A nanobody against a Megamonas restriction endonuclease

Our target is a restriction endonuclease, a DNA-cutting enzyme, from Megamonas, and the sequence here may be just one domain of it.

Target: MKTYIECKYWNSNKTIGREEIQKLAGAAMMDGVKNAIFITTSTYNENAFETARALNKNGFNINLWTTKDLLAFINK

The site combines a strand near the target's N terminus, flanked by loops, with a largely hydrophobic helical surface near its C terminus. The binder is a nanobody of 123 residues, and we number sequentially along each chain, without an antibody scheme.

Starting nanobody: QVQLQESGGGLVQAGGSLRLSCAASGQTDRIFIMGWFRQAPGKEREFVALIIWYNGNTYYADSVQGRFTISRDNAETTVYLQMNSLKPEDTAVYYCAALDTTRSVADELFAYWGQGTQVTVSS

A model of the two together, with the target as the first chain:
């Protein structure tokens, strides 16, 4: 399954918000895919989660991962 | 593009030790994670260990925790896997893998893989 993957390092004082999730979805759509994974060493704020949920109600499959989620995925 | 080259595999008696190396070359400035996977004949590839490049944090599969240590050379883009107290069930081809920060469409999470190095542990 083709997936748009974006990994981003952020310093400890910055969380990932709505704008980054909107950009992820837009970039994925431009490449012809709706399945996407954002991976960060930081955290997501509630607006990011709300945006992902709204996109997922509209045919996307947006996955917001921290390093913990990444580890859970690869350790299966 | 990133190229990965493993070395250090071989034949060893149970209870022995080996040290694997993986040198990365090419566009290595965007490496996010490097790690090791292994695949025994007839089995699926499984996670062994990884290191987060920017902070050095390490993580291990339960089956190797306490026996294997992943480390890196800060001066070069090279990772190592120190394997101690080896058991016959550690016999596998060991692959180095890398994930970088490049935005891309992919079929797999890790974009770069080495050719693998054989580790054989005899009883």
């Amino acid at each position: 399954m083709k997936t748009y993957i974006e990994c981003k390092y952020w310093n400890s004082n910055k969380t990932i918000g709505r704008e980054e999730i909107q950009k992820l979805a837009g970039a994925a759509m431009m490449d012809g895919v709706k399945n996407a994974i954002f991976i960060t060493t930081s955290t997501y704020n509630e607006n990011a989660f709300e945006t992902a949920r709204a996109l997922n109600k509209n045919g996307f499959n947006i996955n917001l991962w921290t390093t913990k989620d990444l580890l859970a995925f690869i350790n299966k | 593009q990133v190229q990965l080259q493993e070395s250090g595999g071989g034949l060893v008696q149970a209870g022995g030790s080996l040290r694997l190396s993986c040198a990365a070359s090419g566009q290595t400035d965007r490496i996010f994670i490097m790690g090791w996977f292994r695949q025994a004949p007839g089995k699926e590839r499984e996670f062994v260990a990884l290191i987060i490049w920017y902070n050095g944090n390490t993580y291990y599969a339960d089956s190797v925790q306490g026996r294997f240590t992943i480390s890196r050379d800060n001066a070069e883009t090279t990772v190592y896997l120190q394997m101690n107290s080896l058991k016959p069930e550690d016999t596998a081809v060991y692959y180095c893998a890398a994930l970088d920060t490049t935005r891309s469409v992919a079929d797999e999470l890790f974009a770069y893989w080495g050719q693998g190095t054989q580790v054989t542990v005899s009883s």

Every structure and binding change here is a computer's prediction, and none has been observed in an experiment.

At the start, the nanobody's CDR3 loop lies along the target strand from T3 to C7. CDR1 and CDR2 reach the target's Y9 and T41, while CDR2, the framework and part of CDR3 cover target residues T67 to N75. Each design changes the best nanobody so far, which we call the parent sequence.

We begin in CDR2, with Y to F at position 54 and Y to L at position 59. The first tyrosine rests on the target's Y9 and T41, the second on its L71. The resulting complex is likely looser than with the parent sequence. Both replacements keep those partners, although the nanobody's F47 loses the target's N75. Perhaps a hydroxyl or the broad ring at 59 matters, but the contacts don't settle it.

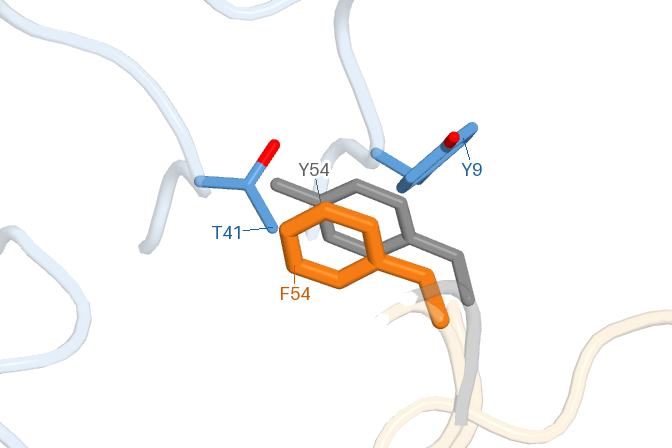
Y to F at position 54 beside target Y9 and T41, with the old side chain gray, the new one orange and the target's residues blue. These views use one predicted model apiece and draw its polar contacts as dashes; the discussion ignores those that don't recur across predictions.

Now take three CDR3 changes: L to G at position 99, D to Y at 100 and A to E at 106. L99 sits against the target's C7, D100 grazes it, and A106 makes a backbone hydrogen bond with target T3. This variant looks like a much worse binder in the prediction, and the model cannot place it reliably. Losing leucine's packing while adding bulk and charge may unsettle the loop.

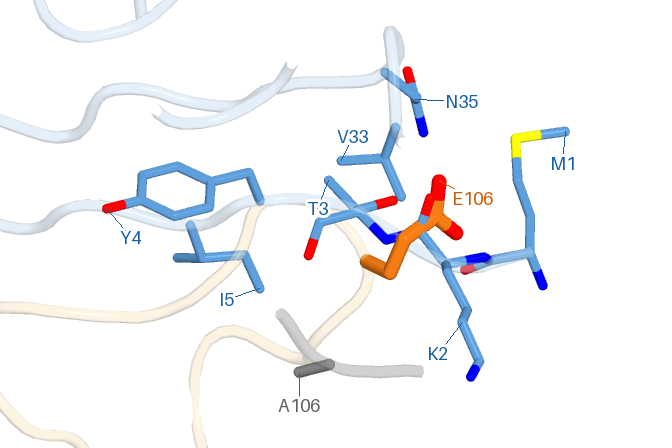
A to E at position 106, laid onto the earlier design's pose, near target M1 to I5, V33 and N35.

Consider L to N at position 50 and I to H at 52 in CDR2, with T to N at 101 in CDR3. The old residues touch, respectively, the target's L71 and I74, its T67, and its C7. Together these changes tend to worsen predicted binding greatly. No dependable pose emerges, plausibly because polar groups are costly to bury against a greasy helix.

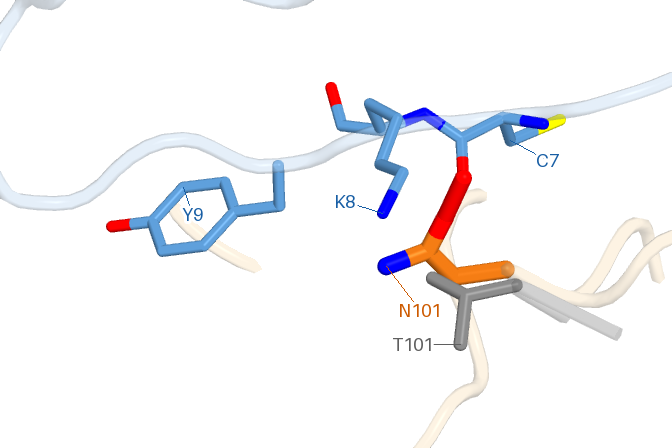
T to N at position 101, near target C7, K8 and Y9.

Next come F to T at position 32, T to H at 101, A to K at 106 and L to F at 109. F32, in CDR1, covers the target's C7, Y9, I39 and T41. T101 touches target C7, A106 bonds to target T3, and L109 nestles against target W65, L70 and F73. If tested, this design should come out behind the parent sequence. F109 adds target I5 and I39, but T32 keeps only C7, K106 loses the backbone bond, and a salt bridge from nanobody R103 to target E6 disappears. Those losses probably outweigh the gain.

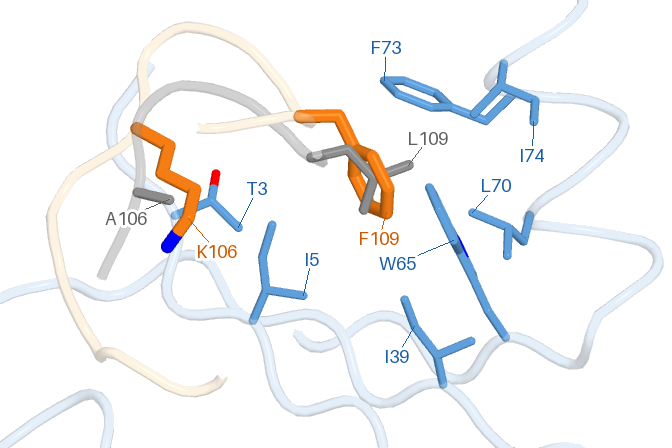
L to F at position 109 and A to K at 106, with target T3, I5, I39, W65, L70, F73 and I74.

We then try Y to V at position 59 and T to L at 101, where the old residues meet the target's L71 and C7, respectively. Our computational screen predicts weaker binding. Both contacts survive, so the cause is unclear, though valine may cover L71 less well than a ring.

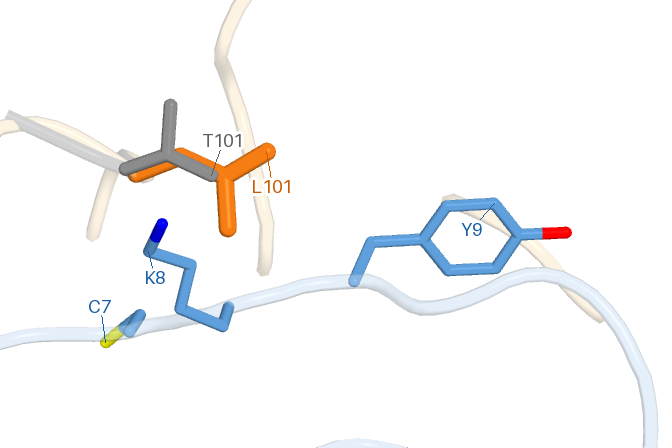
T to L at position 101, near target C7, K8 and Y9.

Another design has Y to I at position 59, A to T at 106 and L to Y at 109. These replace the contact with target L71, the residue bonded to target T3, and the leucine against target W65, L70 and F73. The complex is likely looser than with the parent sequence, and its geometry is uncertain. Tyrosine's hydroxyl may suit that hydrophobic patch poorly, but any of the three could be responsible.

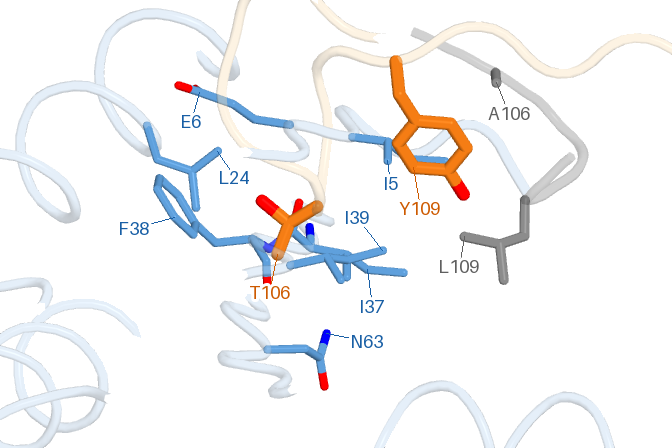
L to Y at position 109 and A to T at 106, laid onto the earlier design's pose, with target I5, E6, L24, I37, F38, I39 and N63.

Now we make Y to R at position 54, R to A at 103 and S to T at 104. Y54 rests on the target's Y9 and T41. R103 lies against target Y4 and forms the salt bridge with E6, close to the similarly charged K8, while S104 bonds to the backbone of target I5. This variant looks like a better binder in the model, and becomes the parent sequence. R54 keeps Y9, A103 takes over the backbone bond to I5, and T104 touches target K2 and hydrogen bonds to D31. The nanobody's T101 also gains a backbone bond to target C7. The loop seems to pair more fully with the strand, which, along with relief from K8, may repay the lost salt bridge.

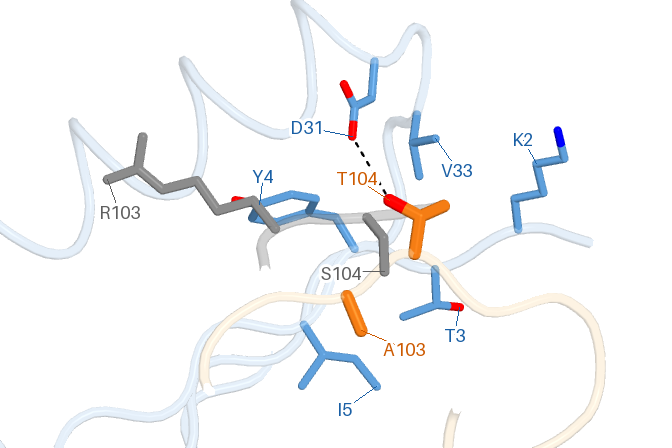
R to A at position 103 and S to T at 104, with the old binder laid onto the new pose, beside target K2 to I5, D31 and V33.

Consider D to S at position 29, R to D at 54 and A to G at 103. D29, in CDR1, has no lasting target contact, R54 leans on target Y9, and A103 bonds to target I5. This set tends to leave predicted binding about the same, so we keep the parent sequence. D54 still touches Y9, suggesting that the contact needs no particular charge. The I5 bond passes to nanobody T104 and the C7 bond is lost, perhaps offset by regained packing on target C7 and I39.

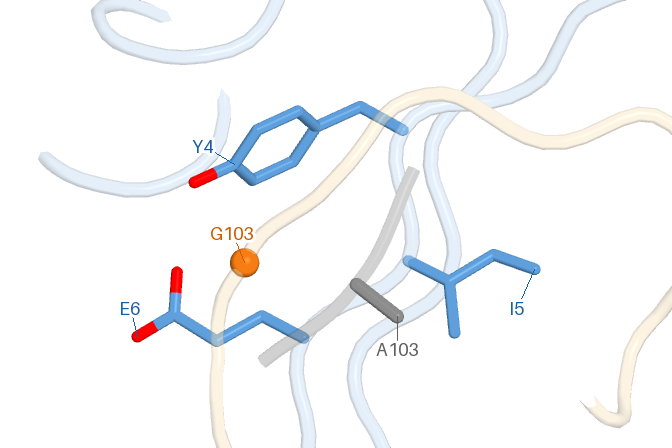
A to G at position 103, with the old binder laid onto the new pose, beside target Y4, I5 and E6.

Next are L to F at position 50, which touches target L71, and L to M at 109, which touches target W65, L70 and F73. In a test, this design should fall behind the parent sequence. The pose shifts: F50 reaches target W10, M109 trades target L70 for I5, and the nanobody's F32 loses target Y9 and T41. Reshaping the hydrophobic contacts here seems to cost packing elsewhere.

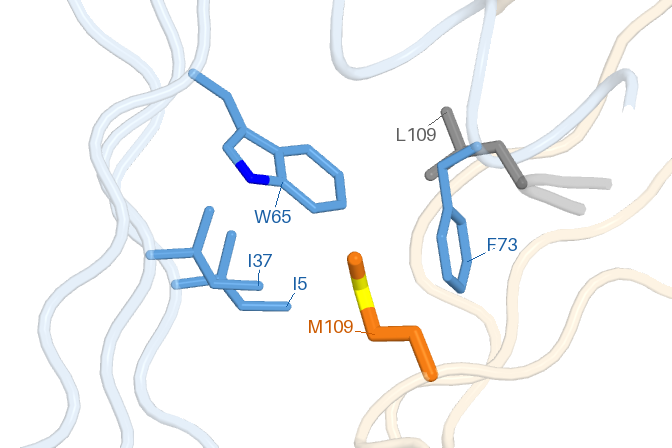
L to M at position 109, with the old binder laid onto the new pose, among target I5, I37, W65 and F73.

We now pair D to S at position 29, which has no stable contact, with D to L at 100, which only brushes target C7. The screen predicts stronger binding, and both changes enter the parent sequence. The contacts stay as they were and don't explain the gain. Removing negative charge, or altering the loop's preferred shape, might contribute.

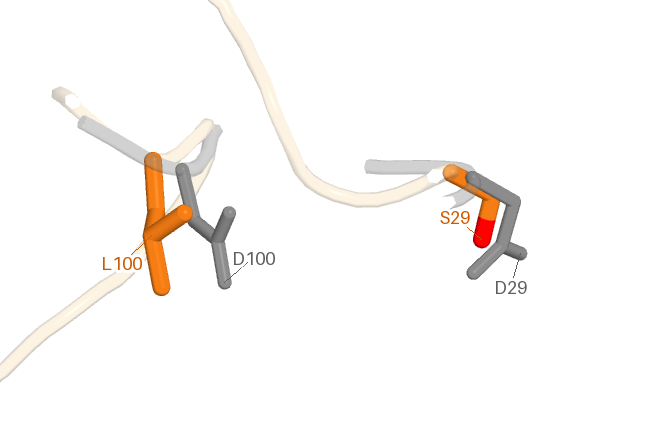
D to L at position 100 and D to S at 29, with no target residue close enough to draw.

Then come A to R at position 103 and A to L at 106. The first alanine bonds to the backbone of target I5, and the second grazes target M1 and K2. The complex is likely far looser than with the parent sequence. R103 restores the salt bridge to target E6, and L106 bonds to target T3 and touches I5. But nanobody T101 loses its bond to target C7, and T102 comes away from target Y4 and E6. Larger side chains apparently push the loop out of its better alignment.

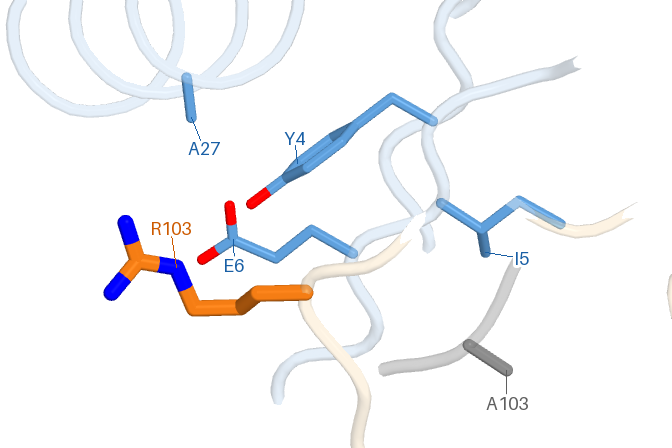
A to R at position 103, with the old binder laid onto the new pose, near target Y4, I5, E6 and A27.

Take N to H at position 55, beside target Y9, and L to W at 109, now surrounded by target I5, W65, L70 and F73. This variant looks like a far poorer binder to the model, which finds no trustworthy placement. Tryptophan may be too large for that space, although histidine could share the blame.

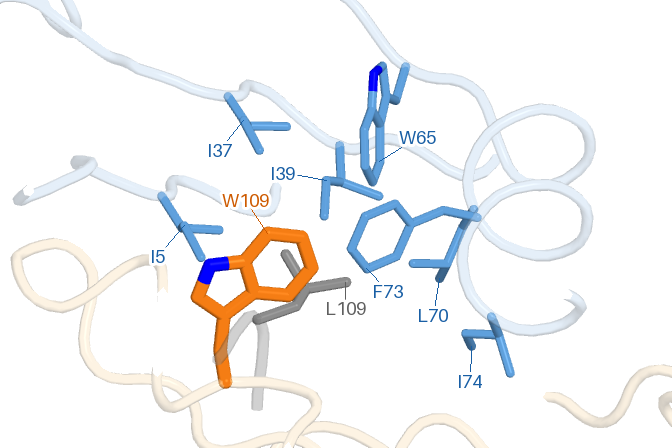
L to W at position 109, among target I5, I37, I39, W65, L70, F73 and I74.

Consider F to Y at position 32, L to F at 100 and T to Y at 104. F32 lies across target C7, K8, Y9 and T41, L100 skims target C7, and T104 touches target K2 and bonds to D31. The combination tends to worsen modelled binding sharply. Y32 gains a hydrogen bond to the backbone of T41, but Y104 abandons K2 and D31 for target I5, and the backbone bond to C7 goes. Again, bulk in CDR3 may disturb the strand pairing.

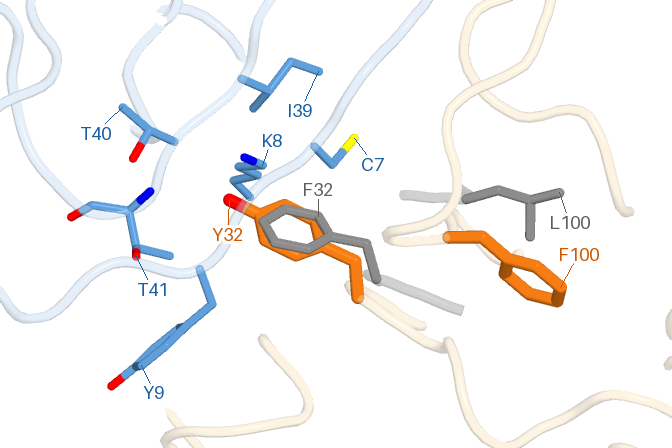
F to Y at position 32 and L to F at 100, with target C7, K8, Y9, I39, T40 and T41.

Back in CDR2, we make W to L at position 53, which has no consistent target contact, and N to D at 55, against target Y9. If tested, this design should come out ahead, so it becomes the parent sequence. D55 keeps Y9, L53 makes no lasting contact, and nanobody F32 loses target T41. Nothing in those contacts accounts for the improvement.

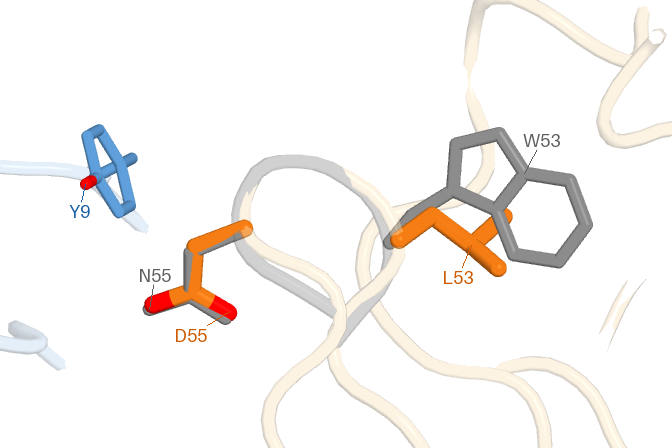
N to D at position 55 and W to L at 53, with target Y9.

Now we combine R to S at position 30 and I to A at 33 in CDR1 with T to I at 101 and A to G at 106. R30 has no regular partner, I33 grazes target L70, T101 bonds to target C7, and A106 brushes target M1 and K2. The screen predicts stronger binding, and we carry all four forward. S30 and A33 stay clear of the target, G106 barely reaches M1, and I101 keeps the backbone bond. Nanobody F32 regains target T41 and L99 reaches target L70, while contacts with target K8 and W65 fade, as does nanobody L50's hold on L71. Trimming peripheral side chains may let the loops settle, but no single change can take the credit.

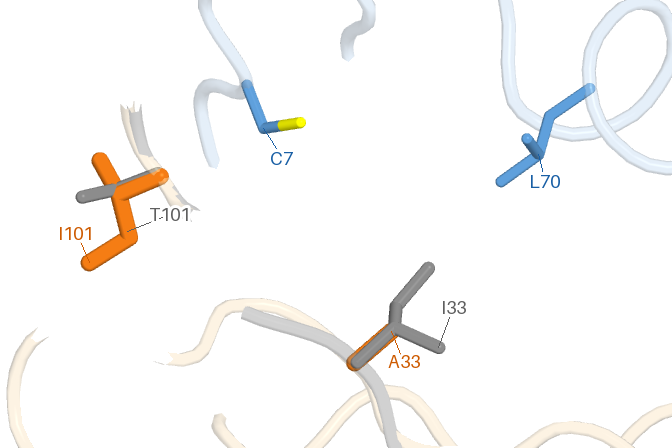
T to I at position 101 and I to A at 33, with target C7 and L70.

Next we have L to A at position 50, Y to I at 59 and L to S at 109. L50 lightly touches target L70, L71 and I74, Y59 rests on L71, and L109 meets target I5 and F73. The complex is likely much looser than with the parent sequence, and no reliable pose is found. Shrinking all three probably strips away the hydrophobic cover for the helix.

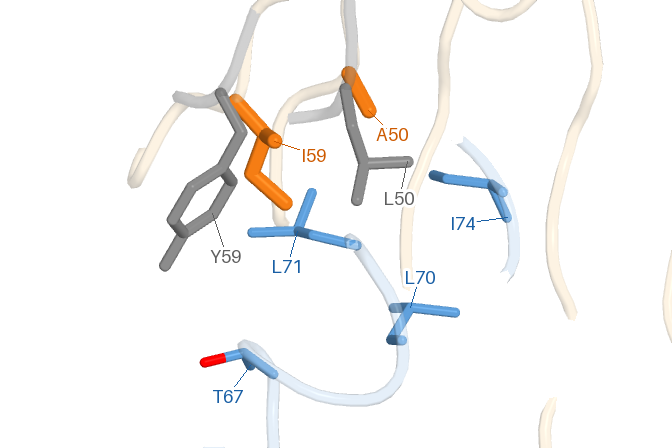
Y to I at position 59 and L to A at 50, laid onto the earlier design's pose, with target T67, L70, L71 and I74.

Take F to L at position 32, against target C7, Y9 and T41, and A to I at 103, bonded to target I5. This variant looks like a much worse binder in the prediction. L32 no longer reaches T41, and I103 loses the backbone bond. Leucine may be too small for its spot, and isoleucine too bulky for its own.

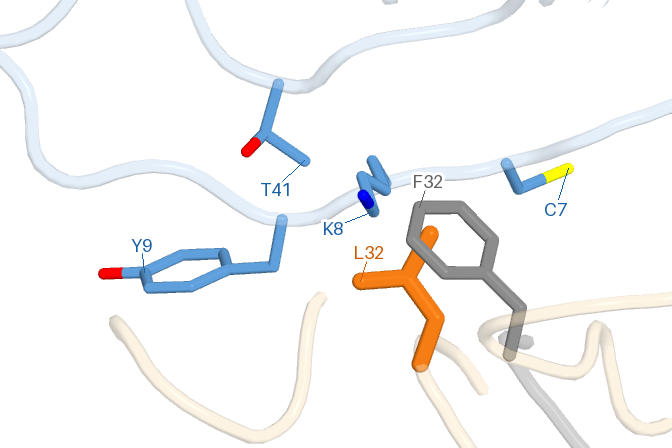
F to L at position 32, with target C7, K8, Y9 and T41.

Consider I to R at position 101, T to V at 102, A to S at 103 and T to V at 104. I101 and A103 bond to the target's backbone at C7 and I5, T102 touches target E6, and T104 meets target K2 and bonds to D31. These changes tend to leave predicted binding about level, and the parent sequence stays. Both backbone bonds persist, V102 moves to target Y4, and V104 lies against target K2, Y4 and D31. This suggests that the backbone pairing matters more than the hydrogen bond to D31.

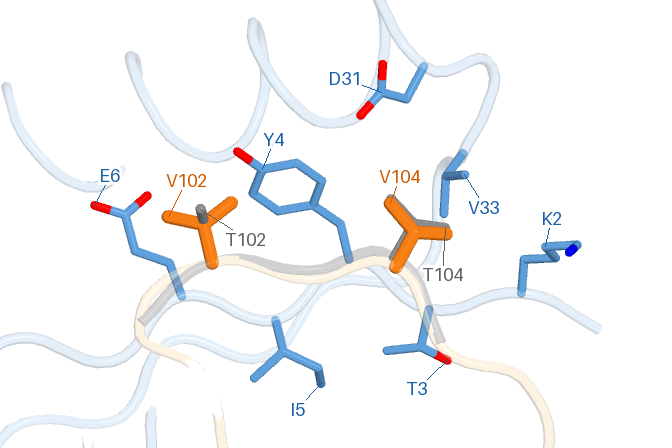
T to V at positions 104 and 102, with target K2 to E6, D31 and V33.

The best design overall is therefore the one that added S30, A33, I101 and G106, on top of S29, L53, R54, D55, L100, A103 and T104. It is predicted to bind far better than the start, with a confidently modelled interface.

Final nanobody: QVQLQESGGGLVQAGGSLRLSCAASGQTSSIFAMGWFRQAPGKEREFVALIILRDGNTYYADSVQGRFTISRDNAETTVYLQMNSLKPEDTAVYYCAALLITATVGDELFAYWGQGTQVTVSS

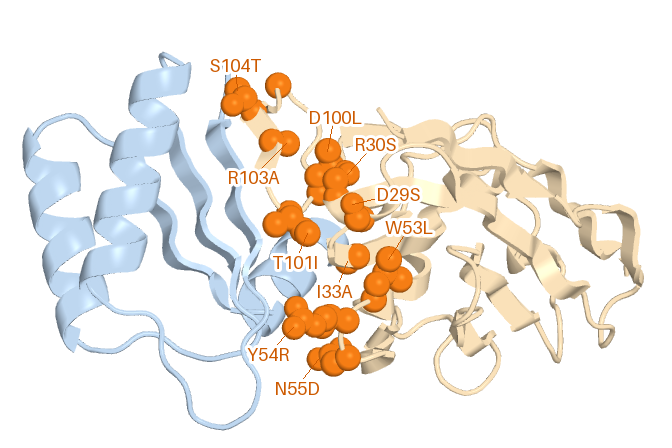
The whole final complex, with the target pale blue, the binder pale orange and side chains that differ from the start as orange spheres.

So what does this target want? The predictions favor a CDR3 that pairs with its strand, with backbone bonds from nanobody positions 101, 103 and 105 to target C7, I5 and T3. They favor small residues at 103 and 106, and threonine or valine at 104, while 101 can accept isoleucine or arginine. Around that strand, they favor keeping nanobody F32 on target C7, Y9 and T41, Y59 on target L71, and L109 on target I5 and F73, with leucines at 50 and 99 and framework F37 and F47 on target I74. Positions 54 and 55 can meet target Y9 with charged side chains.

The predictions argue against bulk at 103, 104 or 106, aromatic rings at 100, and replacing the residues at 32, 50, 59 or 109, though these changes were always made alongside others. Above all, they favor preserving the strand pairing over gaining a salt bridge to the target's E6.